The target is a PaaI family thioesterase: MNEADFAALRGAILALPYVRMLGFDITREDGDLRGQLPFAERLIGNPLVPALHGGVVAALLHFTAAAQVMREARMARLPRVFTCTIEYLASPDLRDSYASASIVTRTRRFANVRVSAWQPHSGKTIAAATMQFLTGQMD

The starting minibinder: MTAKEKMEKAVDAFKEEFPDPDGIDIEVEDFGDDAVRLTTRFNGEEDEEDIDEFQELLLKLLLYLIQ

This is the structural model for those sequences.
Amino acid sequence: MNEADFAALRGAILALPYVRMLGFDITREDGDLRGQLPFAERLIGNPLVPALHGGVVAALLHFTAAAQVMREARMARLPRVFTCTIEYLASPDLRDSYASASIVTRTRRFANVRVSAWQPHSGKTIAAATMQFLTGQMD
Amino acid sequence: MTAKEKMEKAVDAFKEEFPDPDGIDIEVEDFGDDAVRLTTRFNGEEDEEDIDEFQELLLKLLLYLIQ
């Protein structure tokens, strides 16, 4: 993926106000895409529990997976999801989080994606998901 | 309160505010050790309008889980 194509992909995702509100970003690491969710206090779910909100973890997984589909299917716009199964595996500490995704299988119309999120400071995998996106036209 | 019970409570609150029995299917499961699985599935007609409505409902659900 060249610089112009990456910039366009990133720009399409960051065009969403929700994505900017989260502070989510996409980078290239080792020739692949990586989602980033820097910690900010607005990402805390319950102020009595020192953990990130489950919804922001789901968003990290979702947009990282969507970015991977956009790259692999050469899509200019965010793909639509029709199935999302998230496993919340460990409590997310108040720290930076990252995610990476891989395409499990792809047809002309669909992509099945596996995505996982982790926090480097503890080595924890905090959540993982399997998602199915539309990549082609519905009949 | 368990992780499953917290998730179920959030899902129930979401369904009460945004009723859509035909377009979205939400399942909550535990699998031990406070791990929770949340499945959200499009359950409407396979056309552009229904799929676009599902995207909006999914974003609203994510906002509910932020609370």

Every structure and outcome here comes from computational prediction of the interface, not from measurement.

Are T40I, Q55L, L58Q and I66S changes I'd regret ordering, binding-wise?

Prediction: Probably; binding gets worse, so the starting design remains the parent, the best so far. Binder Gln55 lies against target Arg80 and hydrogen-bonds to target Val81's backbone, a bond leucine's side chain cannot make. The binder shifts and its Asp52 loses a salt bridge to target Arg80, though any of these changes could be responsible.

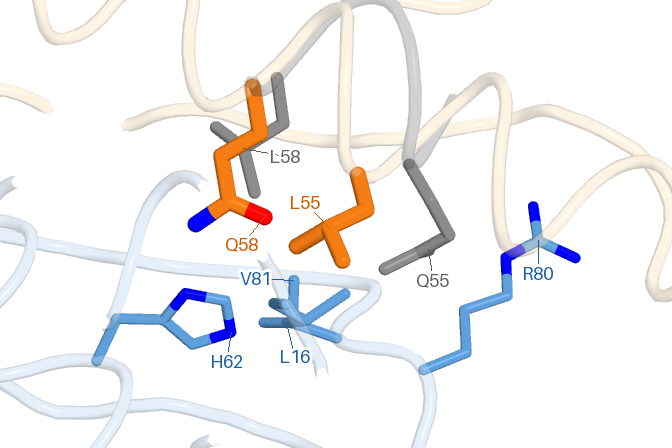
L58Q and Q55L near target His62, Arg80 and Val81, with old side chains gray, new ones orange and target residues blue. Dashes in these pictures mark polar contacts in a single prediction; the text follows the consensus of the predictions, so the two can differ.

Which better describes the A35T, E46D, L59D variant: stronger than the parent, or weaker?

Prediction: Far weaker, with no reliable placement on the target. Binder Glu46 originally touches target Met138, and binder Leu59 grazes target Tyr18. A charged aspartate may be poorly tolerated beside that ring.

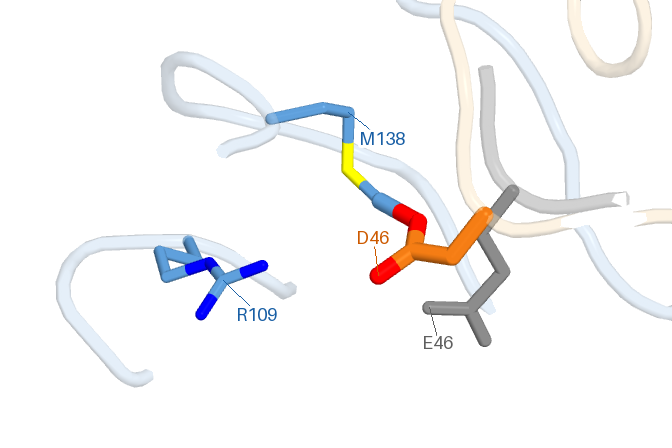
E46D with target Arg109 and Met138.

May I ask whether M7W, F31N, V36M and I66R are bad news for binding?

Prediction: Yes, very bad news; no convincing complex forms. In the parent, binder Met7 rests on target Tyr88, and binder Phe31 on target Glu87 and Leu89. Bulky tryptophan and small, polar asparagine could both upset this packing.

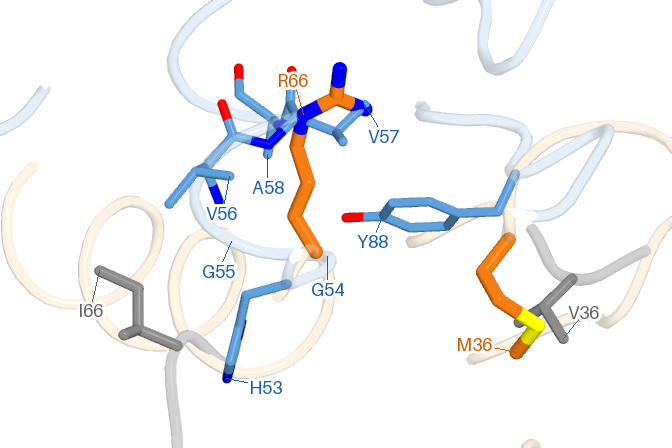
I66R and V36M, laid onto the parent's pose, with target His53, Gly55 and Tyr88.

Hey, M7Y, R37L, T39W and T40L: good idea or bad idea for binding?

Prediction: Bad idea; binding drops sharply and the binder's position becomes uncertain. Binder Arg37 forms a salt bridge with target Glu87, and binder Thr39 hydrogen-bonds to target Thr85. Their hydrophobic replacements probably suit this polar surface poorly.

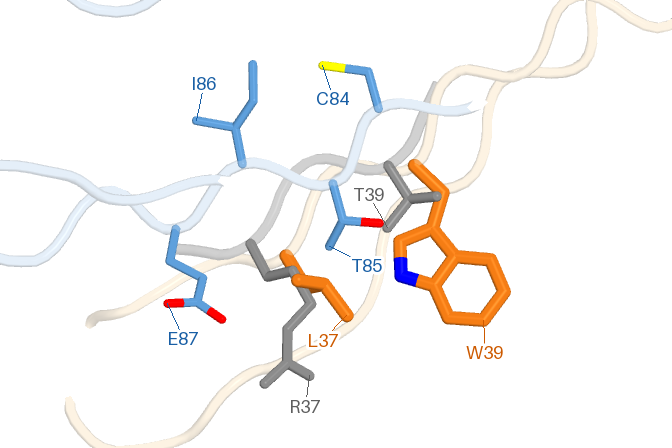
R37L and T39W with target Thr85 and Glu87.

Is the binder worse than the parent after E46M, L63K and I66A?

Prediction: No, it binds better and becomes the parent. Binder Met46 keeps the contact with target Met138, plausibly a better match than charged glutamate. Binder residue 63 trades packing against target Tyr18 for a backbone hydrogen bond to target His53, while the binder's small Ala66 brushes target Gly54.

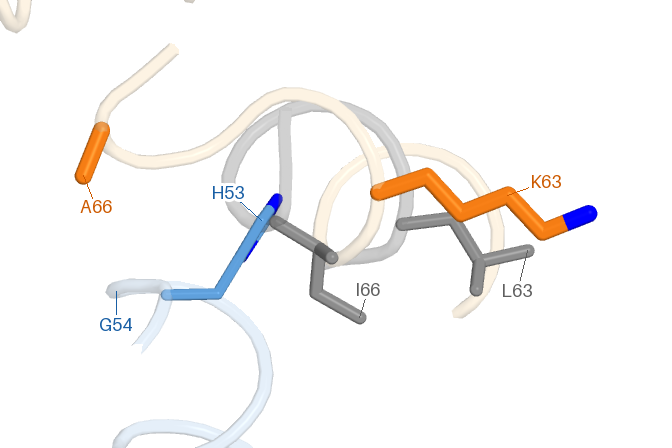
I66A and L63K near target His53 and Gly54, with the old binder laid onto the new pose.

I'm worried R37T, T40Y and D52W might wreck binding. Should I be?

Prediction: Yes, binding should worsen greatly, and no dependable complex emerges. Removing binder Arg37 and Asp52 eliminates their salt bridges to target Glu87 and Arg80, respectively. Tyrosine may also crowd the spot where binder Thr40 pairs with target Cys84's backbone.

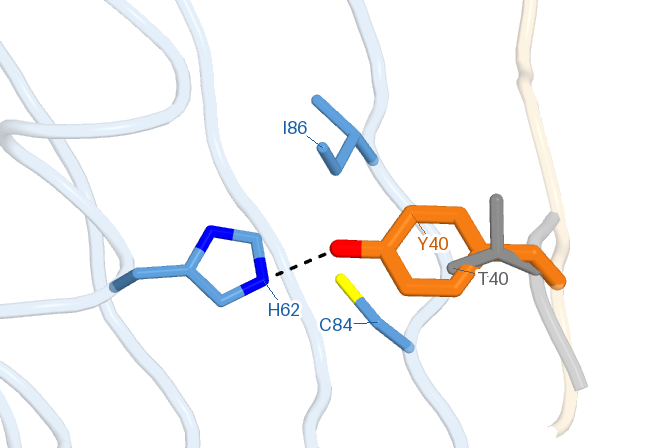
T40Y with target His62, Cys84 and Ile86.

Would I regret ordering A35K, E48D, Q55N and L58E?

Prediction: No, binding improves, and this becomes the parent. Binder Lys35 reaches target Leu89, and binder Asp48 forms a salt bridge with target Arg80, which glutamate only skimmed. Binder Asn55, still an amide, preserves the hydrogen bond to target Val81, while binder Glu58 makes only light contact. The trial cannot separate these contributions.

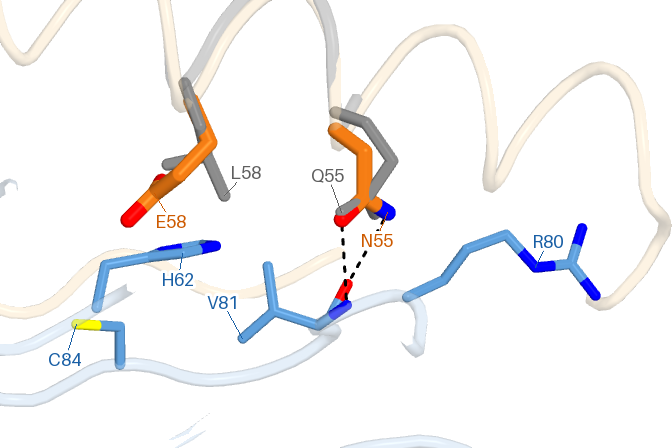
Q55N and L58E with target His62, Arg80, Val81 and Cys84.

Is the F42L, I51L, L62M variant a stronger binder than the parent, or a weaker one?

Prediction: A stronger one, and the new parent. The binder's flexible Met62 retains leucine's contacts with target Ala58 and Ala59 and adds His62. Binder Leu42 keeps the backbone bond and packing with target Phe82, which binder Met46 now also touches. These gains may outweigh binder residue 51 letting go of target Leu134 and Met138.

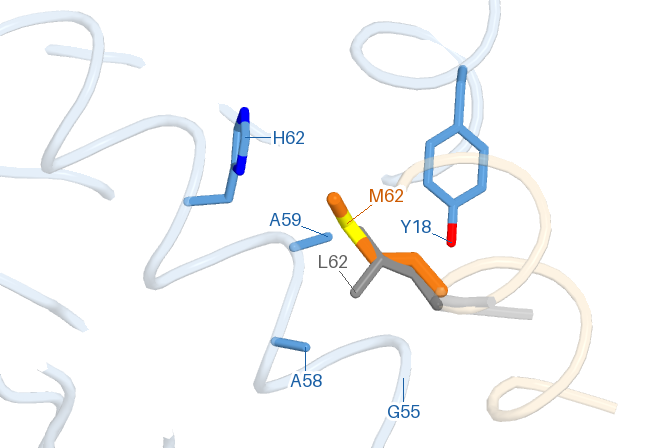
L62M with target Ala58, Ala59 and His62.

If you don't mind my asking, are L38M, R41P and L51F bad news for binding?

Prediction: Yes, very; the binder finds no trustworthy position. Binder Arg41 hardly contacts the target, but its strand pairs with the target's from Phe82 to Tyr88. Proline lacks a backbone NH and could distort that strand, while binder Phe51 may be too bulky beside target Arg80.

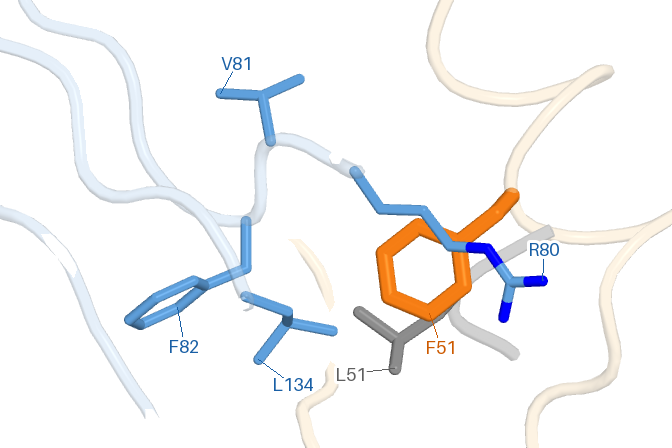
L51F with target Arg80, Phe82 and Leu134.

Hey, L38H, L51P and A66Q: good idea or bad?

Prediction: Bad idea; expected binding falls steeply, even though binder His38 adds a hydrogen bond to target Tyr88. Binder Pro51 loosens the contact with target Arg80, perhaps by bending its helix, and neighboring Asp52 loses its salt bridge. Binder Gln66 gives up alanine's backbone bond to target His53 and its fit against target Gly55.

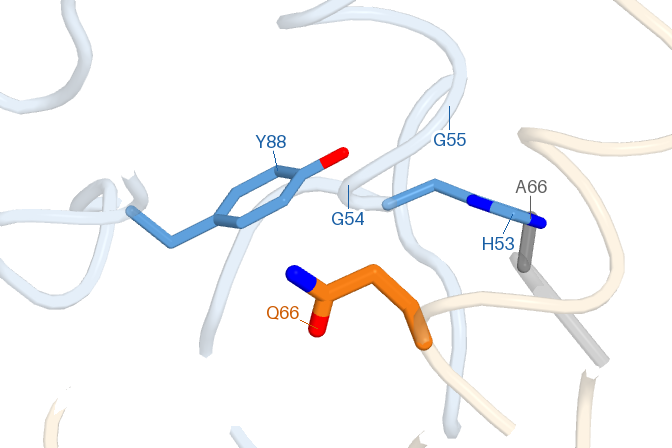
A66Q near target His53 and Gly55, with the old binder laid onto the new pose.

Does the binder do worse than the parent after V36I, T40L, D48Y and A66L?

Prediction: Yes, it binds much worse. Binder residues 36 and 40 keep their backbone bonds, but binder Tyr48 replaces a salt bridge to target Arg80 with packing. Binder Leu66, like glutamine, loses alanine's hold on target His53 and Gly55, suggesting that room is scarce there.

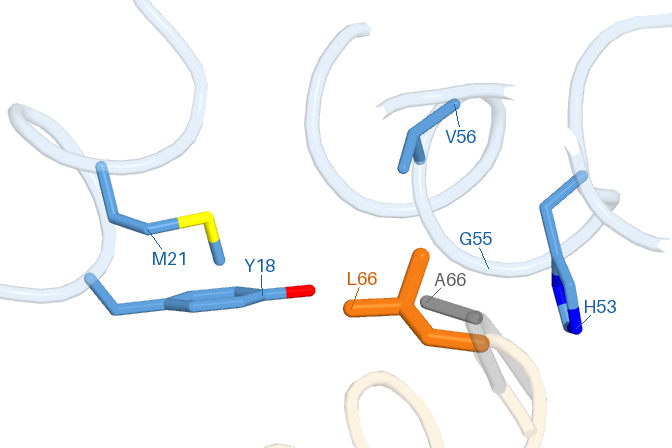
A66L with target Tyr18, His53 and Gly55.

Should I worry that A3N, F31I and Y64F might wreck binding?

Prediction: No, they should enhance it, and this becomes the parent. Binder Ile31 stays against target Glu87 but loses phenylalanine's contact with target Leu89. Binder residues 3 and 64 have no consistent partner on the target before or after, so these contacts don't explain the gain.

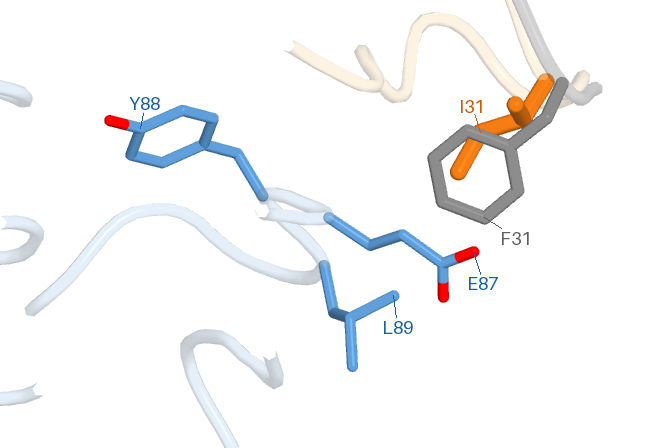
F31I with target Glu87, Tyr88 and Leu89.

Binding-wise, would I be sorry I ordered K9A, P21L, R41Q and D47T?

Prediction: Not really; binding is about the same, and the parent stays. Binder positions 9, 21 and 47 make no lasting target contact either way. Binder Gln41, like arginine, only grazes target Phe82 and Thr83.

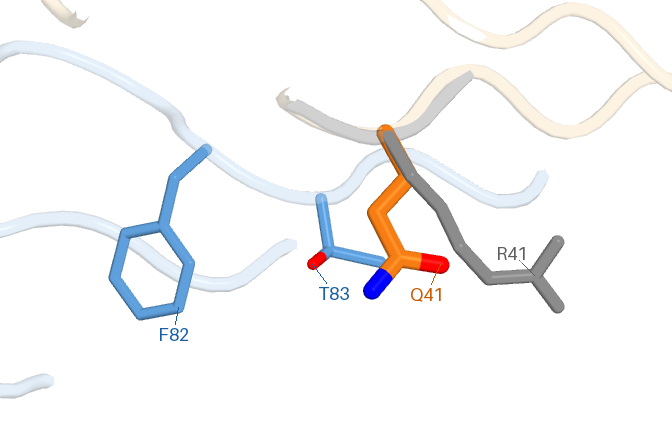
R41Q with target Phe82 and Thr83.

Which describes the R37V, L38G, N55I variant: stronger than the parent, or weaker?

Prediction: Much weaker, with no credible bound arrangement. Valine cannot reproduce binder Arg37's salt bridge to target Glu87, glycine lacks binder Leu38's side chain against target Tyr88, and isoleucine lacks binder Asn55's amide for bonding to target Val81. Each loss could contribute.

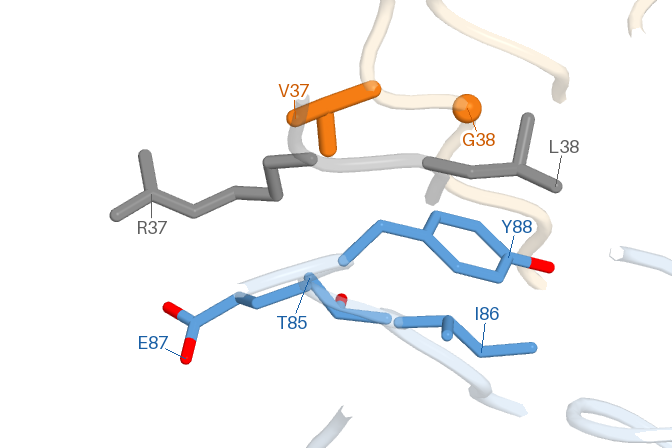
R37V and L38G with target Thr85, Ile86, Glu87 and Tyr88.

I would like to ask whether L38D, R41E and K63R are bad news for binding.

Prediction: Yes, they're bad news. Binder Asp38 exchanges packing against target Tyr88 for a hydrogen bond, possibly at the cost of burying a charge. Binder Arg63 leaves target Tyr18 and bonds through its backbone to target His53, while binder Gln67 loses its own bond there.

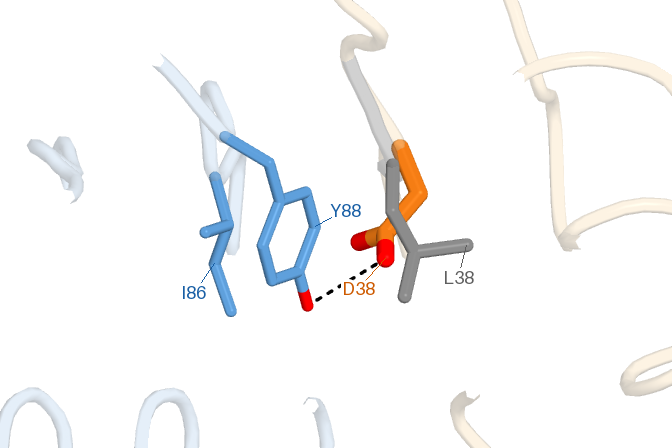
L38D with target Ile86 and Tyr88.

Hey, V36K, L38Y and L65T: good or bad for binding?

Prediction: Bad; modelled binding drops a long way. Binder Lys36 and Tyr38 keep the strand pairing, with Tyr38 still against target Tyr88, and binder Thr65 still hydrogen-bonds to target Gly55. The contacts don't explain so large a fall; strain within the binder is one possibility.

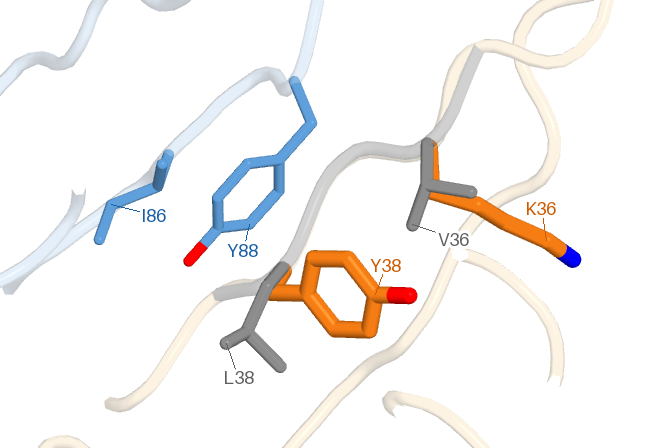
L38Y and V36K with target Ile86 and Tyr88.

The best design overall carries A3N, F31I, A35K, F42L, E46M, E48D, I51L, Q55N, L58E, L62M, L63K, Y64F and I66A, and is predicted to bind far better than the start.

Its sequence: MTNKEKMEKAVDAFKEEFPDPDGIDIEVEDIGDDKVRLTTRLNGEMDDEDLDEFNELELKLMKFLAQ

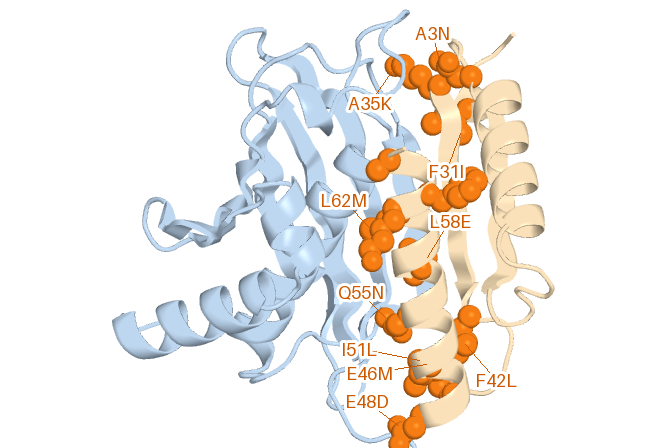
The final complex, with the target pale blue, the binder pale orange and side chains that differ from the start as orange spheres.

What does this target want from a binder?

The predictions favor a strand whose residues 36, 38, 40 and 42 pair with the backbones of target Tyr88, Ile86, Cys84 and Phe82, respectively. Because changes come in groups, individual preferences are inferences. Leucine suits binder positions 38 and 42, against the target's aromatic rings, while binder Arg37 offers a positive charge to target Glu87 and binder Thr39 a hydroxyl to target Thr85.

Along the binder's helix, they favor acidic residues at 48 and 52 for target Arg80, an amide at 55 for target Val81's backbone, methionine at 62 against target Ala58, Ala59 and His62, and a small alanine at 66 beside target Gly55. In the preceding loop, methionine at 46 suits target Phe82 and Met138.

They discourage removing the salt bridges, putting proline in the strand or helix, enlarging binder Thr40 or Ala66, and replacing binder Val36 or Leu38. Every variant that does so is predicted to bind worse than its parent.